Recognition of adenylyl-sulfate kinase by a designed minibinder

An arginine near the end of the last helix marked this site on adenylyl-sulfate kinase from Actinomycetota. Its positive charge stood beside a largely nonpolar surface, formed by that helix, the loop before it and the exposed edge of a β-strand. No experiments were involved: structures and binding effects alike were computational predictions.

Target sequence: MPAGSARSGWSVPPGCSGYVVVSGPPASGKTTLAAALRDELGLPLIAKDTIKEALMDILDVPDLAASRRIGQASVRVLYAVAREIRPAILESAWRRSYSRSELLALSAPIVEVFCRCSRDGVERRYRARATSRAAGHFDTERDIAELWNDETAQPVAGGWPVIEVDTEKAVEVAALATAIRSAG

Starting binder, 65 residues: MKIIETLDFEGGRVTATYTVYRVDPETGEETVVAEIVGSAPSDDERAAAAMFRDVRRRAAEVAAQ

Backbone model:
Amino acid sequence: MPAGSARSGWSVPPGCSGYVVVSGPPASGKTTLAAALRDELGLPLIAKDTIKEALMDILDVPDLAASRRIGQASVRVLYAVAREIRPAILESAWRRSYSRSELLALSAPIVEVFCRCSRDGVERRYRARATSRAAGHFDTERDIAELWNDETAQPVAGGWPVIEVDTEKAVEVAALATAIRSAG
Amino acid sequence: MKIIETLDFEGGRVTATYTVYRVDPETGEETVVAEIVGSAPSDDERAAAAMFRDVRRRAAEVAAQ
Repeated sequence: MPAGSARSGWSVPPGCSGYVVVSGPPASGKTTLAAALRDELGLPLIAKDTIKEALMDILDVPDLAASRRIGQASVRVLYAVAREIRPAILESAWRRSYSRSELLALSAPIVEVFCRCSRDGVERRYRARATSRAAGHFDTERDIAELWNDETAQPVAGGWPVIEVDTEKAVEVAALATAIRSAG
Repeated sequence: MKIIETLDFEGGRVTATYTVYRVDPETGEETVVAEIVGSAPSDDERAAAAMFRDVRRRAAEVAAQ
């Protein structure tokens, strides 16, 4: 049997019988970490910006308001896919005030991995990546207070285990994966 | 009570710190009541898993008091 694989037992020991939620402010390194965890855990990754960018390939995105609407639609698609596929890693622009109830509605175990990153670190990384990301995100029009605030700079923390990691330092992904598997 | 697990990686070791908070039900203010710390070699999956289970158990015992 492959190590780390669930066969048909959905209550099997890995803490990945439901979802691994990767959270943190924009530009906190959560996308990179989610991809590394996908590879380490052998789980599908459902990422909001992957969906958003696919939609932007087809839809007109003339301004920030259109970009936000497509982002909102992408979150709806993420939940639709998550209800059909688990275990899975979920990565999105979580907002503490309403993402908690949305995640709880999935009715499955969650382990949250929160990417802790300072406000200055987020601002620096966000400005640097704004010149290389698809223009339909409208990154250069966004304020740091929109990116780093009480809604984004804290875990969603909906009553499930939360593992905080400092993404301004090196993360040893194998050890993090062990912590995730042991949380369940 | 609220428990936060923080992982740090340094010198080939993973260190888990479980911080146990008391949350004031009226104000929401969080006060640290305990920190439980464990460490293991990052490249030893069995030792790391055992360490995580031990620290989590100890933190849960504190939170239940």

The binder's first strand paired with the target's edge strand, and its helix lay against the target's helix. Each variant was made from the parent sequence, meaning the best binder up to that point.

Glu45→Asp shortened a binder helix residue that formed a salt bridge with the target's Arg181. Computed binding went down sharply, and the variant could not be placed on the target with confidence. Since the charge was unchanged, the missing methylene probably left the carboxylate short of the arginine.

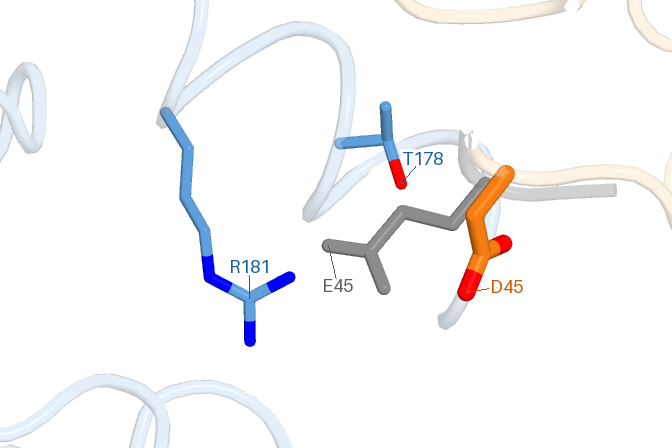
Glu45→Asp beside target Thr178 and Arg181, with the old side chain in gray, the new one in orange and target residues in blue. In every panel, a dashed line is a polar contact in that particular model; some don't hold up in repeat predictions, and the text doesn't count them.

Phe9→Lys replaced a first-strand ring that rested on target Val171, Glu172 and Ala175. The mutation was predicted to weaken binding greatly. No reliable binding mode emerged, suggesting that a flexible, charged chain could not substitute for the ring's broad nonpolar face, even with a glutamate nearby.

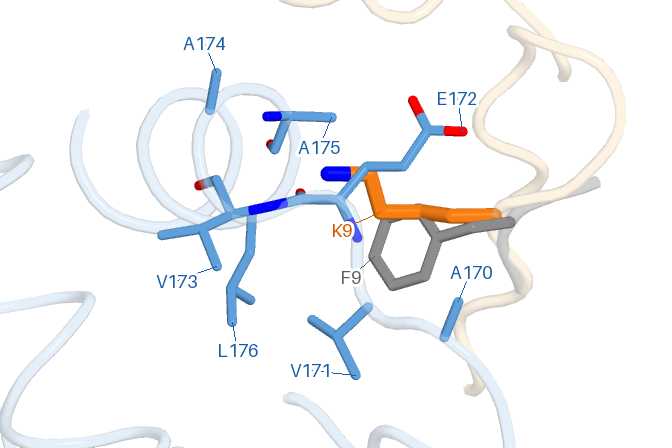
Phe9→Lys with the target segment from Ala170 to Leu176.

Glu5→Gln neutralized a residue that lay against target Ile163 and made backbone hydrogen bonds with target Val162 and Glu164. Computed binding went up, and this variant became the parent sequence. The pairing persisted, while binder Leu7 gained contact with target Val165. Removing a negative charge may have made the side chain easier to shelter against a hydrophobic neighbour.

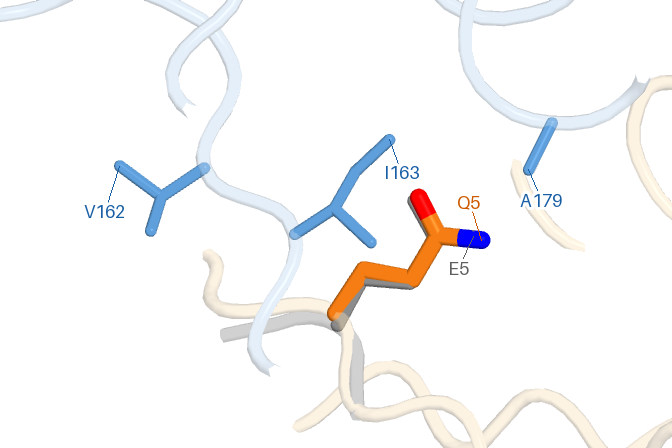
Glu5→Gln near target Val162, Ile163 and Ala179.

Val14→Gly removed a second-strand side chain that touched target Ala175. A large drop in computed binding followed. The binder docked differently, with Gly14 just grazing target Thr32. Glycine likely both left a cavity and loosened the binder's sheet.

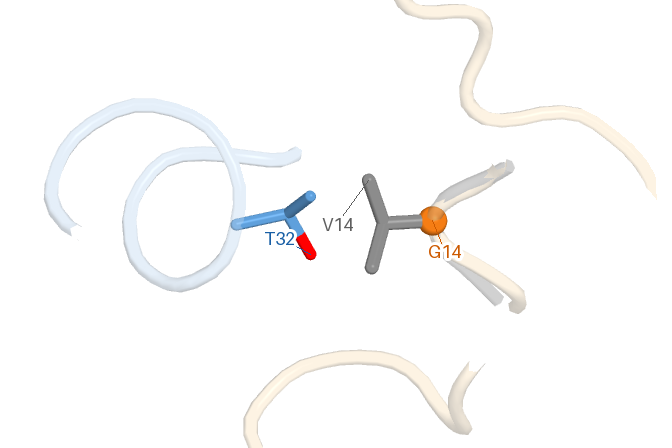
Val14→Gly shown with target Thr32.

Asp8→Glu lengthened a residue in marginal contact with target Arg116. Predicted binding was essentially unchanged, and the parent sequence stood. The glutamate found no consistent partner, as might be expected at the rim of an interface.

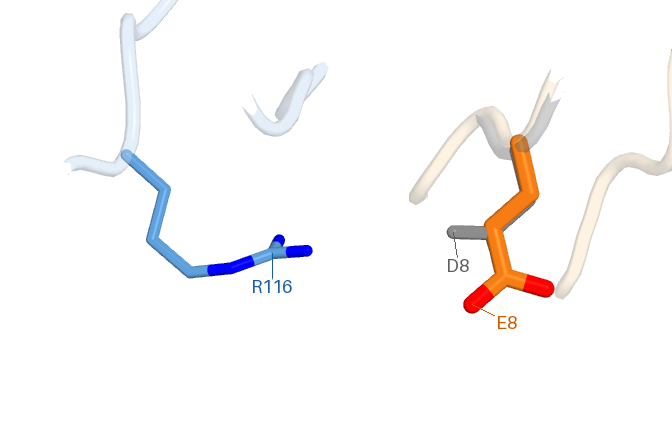
Asp8→Glu near target Arg116.

Thr6→Tyr + Phe9→Trp + Ser42→Tyr + Glu45→Leu altered the Phe9 ring and Glu45 salt bridge together. Thr6 had only brushed target Arg116 and Glu164, while Ser42 had hydrogen-bonded to target Glu172. Computed binding fell steeply. The binder adopted another orientation, with Trp9 against target Gly29, Leu33 and Arg125, and Tyr42 against target Ala27 and Arg129. Added bulk and the lost charge may have disfavored the original fit, although no single mutation could be blamed.

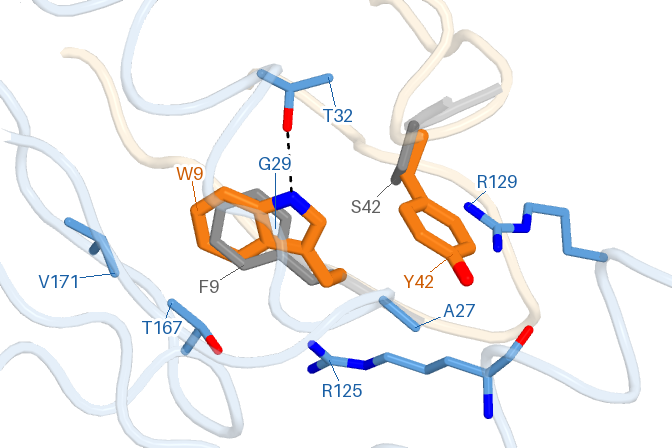
Phe9→Trp and Ser42→Tyr among target residues including Ala27, Gly29, Thr32, Arg125 and Arg129.

Phe52→Tyr added a hydroxyl to a helix residue lying across target Thr178, Ala179 and Ser182. Computed binding stayed level, and the mutation was not kept. Tyrosine preserved the packing and hydrogen-bonded to the backbone of target Ala175. That bond perhaps only repaid the cost of taking the hydroxyl out of water.

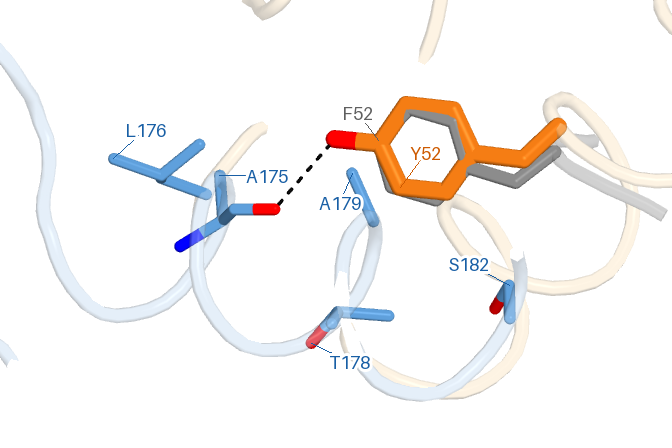
Phe52→Tyr against target Ala175, Leu176, Thr178, Ala179 and Ser182.

In Asp8→Glu + Val33→Ile + Val37→Thr + Arg56→Gln, the only firm contacts at stake belonged to Arg56, which hydrogen-bonded to the backbone of target Ser182 and touched target Ala183. The combination was predicted to strengthen binding, and all four mutations entered the parent sequence. Gln56 merely skimmed the same target residues, and the other three had no steady partners. The contacts did not explain the gain, and Asp8→Glu alone had been neutral.

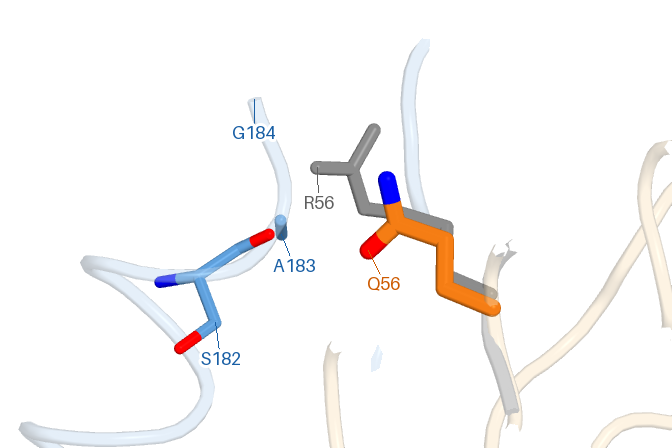
Arg56→Gln beside target Ser182, Ala183 and Gly184.

Tyr18→Asn changed a second-strand residue that had no lasting contact with the target. Computed binding rose, and the mutation was carried forward. Asn18 also stayed clear of the target, but binder Thr6 gained a hydrogen bond to target Glu164, and binder Glu30 a salt bridge to target Arg96. The effect was presumably indirect, perhaps a small adjustment of the sheet.

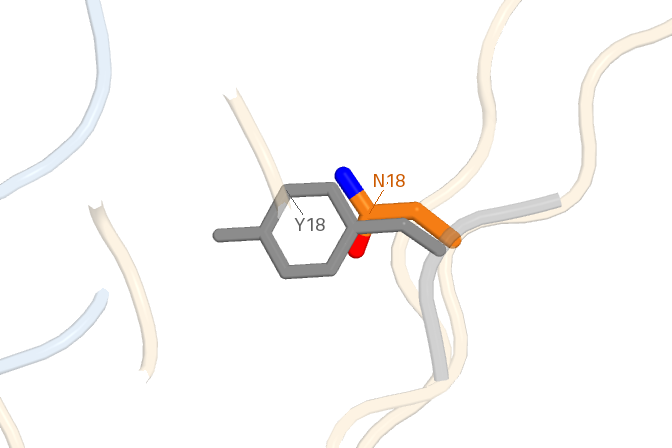
Tyr18→Asn, with no target residue near enough to be drawn.

Gln5→Met + Thr6→Tyr + Phe9→Tyr + Gln56→Trp involved the paired strand, its new hydrogen bond to target Glu164, the ring on target Val171 and a light contact with the target's C-terminus. Computed binding went down. Met5 and Tyr9 retained the earlier contacts, and Trp56 reached target Pro161 and Ala183. Tyr6 exchanged the hydrogen bond for packing against target Arg116, Glu164 and Asp166, possibly a poor trade on so charged a patch, though its share was not isolated.

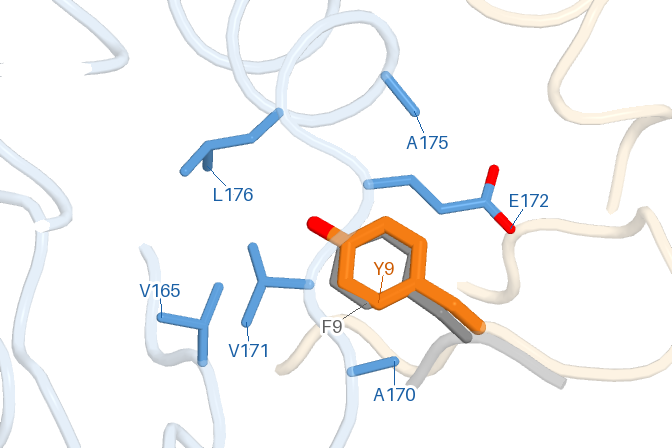
Phe9→Tyr with target residues including Val171, Glu172 and Ala175.

Ile4→Val trimmed a side chain resting on target Val162. This made little difference to predicted binding, and isoleucine was retained. Valine made the same contact, so the extra carbon appeared dispensable.

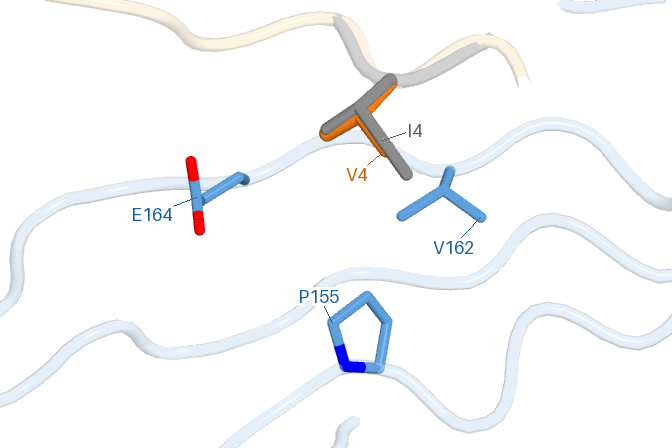
Ile4→Val near target Pro155, Val162 and Glu164.

Ile3→Val + Ile4→Pro + Phe9→Leu + Ser42→Val changed two neighbours of target Val162, the ring over target Ala175 and the serine bonded to target Glu172. Binding was predicted to weaken severely. Leu9 no longer reached target Ala175, Val42 offered only packing, and the binder lost its Thr6 hydrogen bond, its Glu30 salt bridge and the contact between Leu7 and target Val165. Proline may have distorted the pairing strand, compounding the loss of the ring.

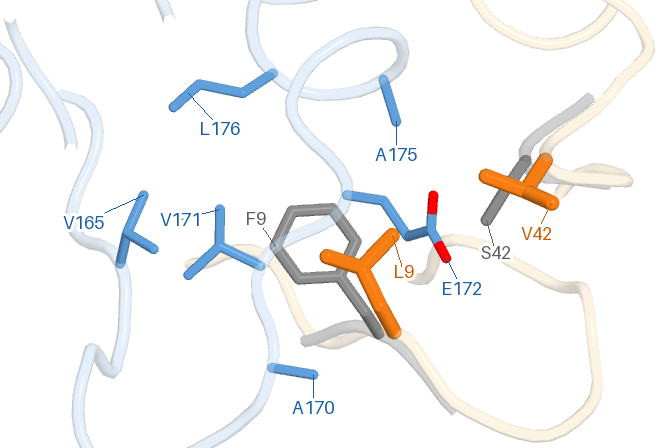
Phe9→Leu and Ser42→Val with target residues including Val165, Val171, Glu172 and Ala175.

Thr6→Tyr + Glu45→Gln + Ala49→Asp + Phe52→Leu replaced the partners of target Glu164 and Arg181, along with two residues facing target Thr178 and Ser182. The result was a decline in computed binding. Asp49 hydrogen-bonded to target Ser182, but Leu52 covered less of the helix, Tyr6 lacked threonine's hydrogen bond and Gln45 hardly met the arginine. Together these losses probably outweighed the new bond.

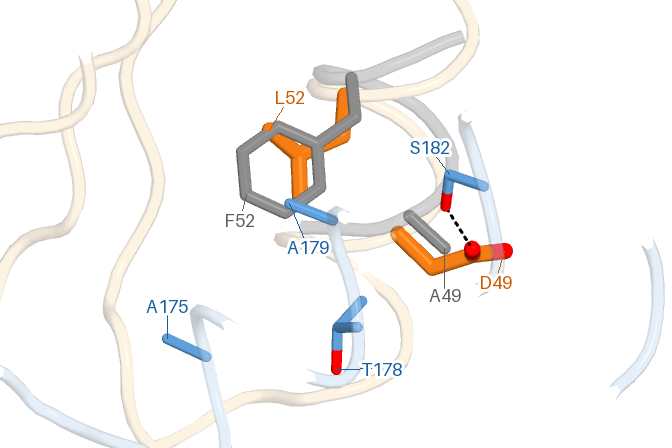
Phe52→Leu and Ala49→Asp facing target Ala175, Thr178, Ala179 and Ser182.

Leu7→Val + Phe9→Met + Glu45→Val + Ala48→Met again changed the ring and the salt bridge. Leu7 had nestled among target Ile163, Val165 and Leu176, whereas Ala48 had scarcely reached target Thr178. Computed binding dropped far below that of the parent sequence. Met48 settled on target Ala175 and Thr178, but that alanine lost its contacts with binder positions 9 and 14, and Val45 could not pair with target Arg181. New nonpolar contact apparently did not compensate for the specific interactions removed.

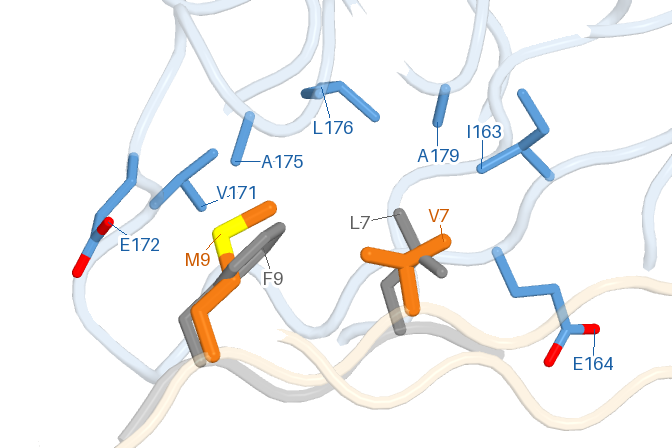
Phe9→Met and Leu7→Val with target residues including Ile163, Val171, Glu172 and Leu176.

Ser42→Gly removed the side chain of the loop residue that hydrogen-bonded to target Glu172. Computed binding held steady, leaving the parent sequence in place. Glycine only grazed target Ala175, and binder Phe9 gained contact with target Val165. The hydrogen bond probably contributed little, since water competes well for such partners.

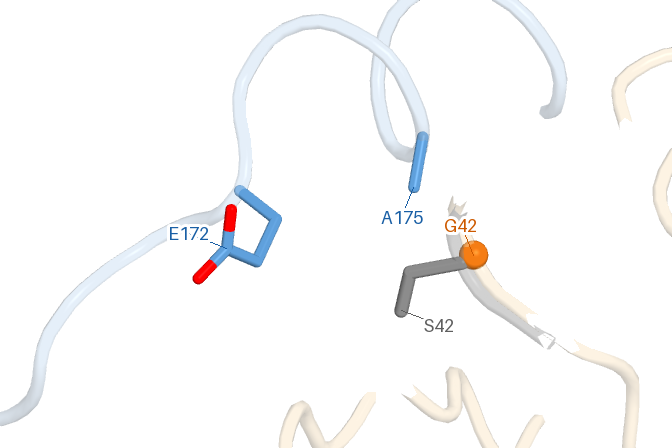
Ser42→Gly near target Glu172 and Ala175.

Leu7→Val, now on its own, shortened the side chain among target Ile163, Val165 and Leu176. No appreciable change in binding was predicted, and leucine stayed. Valine kept the contact with target Ile163 and the backbone bond to target Glu164, while binder Phe9 took up contact with target Leu176, perhaps in compensation. The earlier loss in the variant containing Val7 therefore likely arose from its other mutations or their combination.

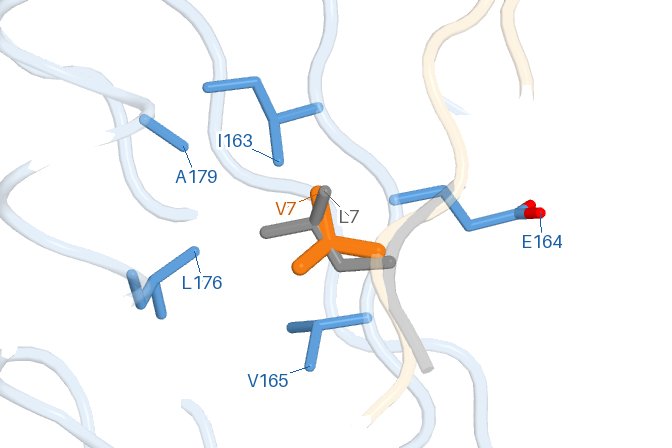
Leu7→Val among target Ile163, Glu164, Val165, Leu176 and Ala179.

Ile4→Tyr put an aromatic ring in place of the branched side chain on target Val162. This lowered computed binding. Tyrosine reached further, to target Pro155 and Ala157, but binder Thr6 lost its hydrogen bond to target Glu164. As valine had been tolerated here, the larger ring may have nudged the strand out of its preferred position.

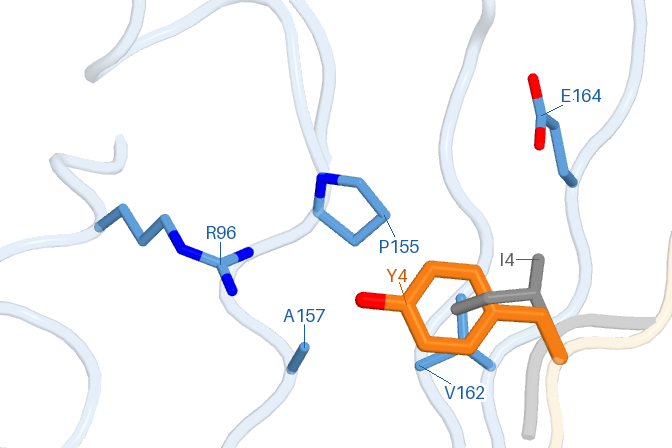
Ile4→Tyr with target Arg96, Pro155, Ala157, Val162 and Glu164.

The best design was thus the parent sequence established by Tyr18→Asn. It carried Glu5→Gln + Asp8→Glu + Tyr18→Asn + Val33→Ile + Val37→Thr + Arg56→Gln. Its interface was confidently modelled, and its computed binding was far better than that of the starting binder.

Final sequence: MKIIQTLEFEGGRVTATNTVYRVDPETGEETVIAEITGSAPSDDERAAAAMFRDVQRRAAEVAAQ

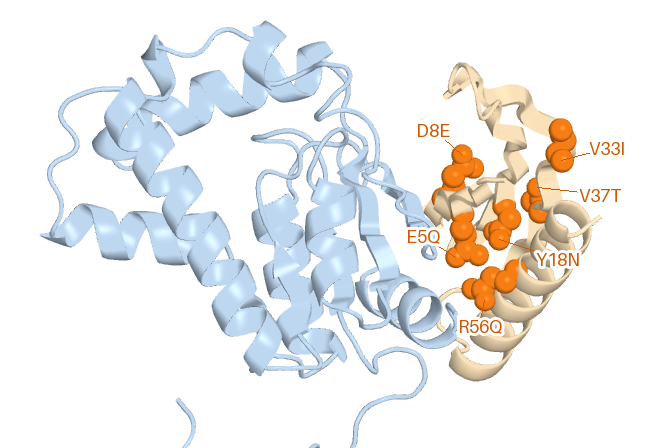
The final complex, with the target in pale blue, the binder in pale orange and side chains that differ from the start as orange spheres.

For this target, the predictions favored a binder strand paired through its backbone with target Val162 and Glu164. That strand did best with a compact branched residue at position 4, glutamine rather than glutamate at 5, threonine at 6, leucine or valine at 7, and phenylalanine at 9 to cover target Val171 and Ala175, supported by binder Val14. On the binder helix, they favored a full-length glutamate at 45 to reach target Arg181, and accepted either phenylalanine or tyrosine at 52 across target Thr178 and Ala179. Binder positions 8 and 42 tolerated the single changes tried, and asparagine at 18 helped from outside the interface.

The predictions argued against shortening Glu45, placing lysine at 9, reducing Val14 to glycine or enlarging position 4 to tyrosine. Proline at 4 and tyrosine at 6 were also suspect, although they appeared only alongside other mutations. Additional contacts were not enough to raise computed binding, and every variant that did raise it kept the strand pairing, both interface phenylalanines and the salt bridge to the target's Arg181.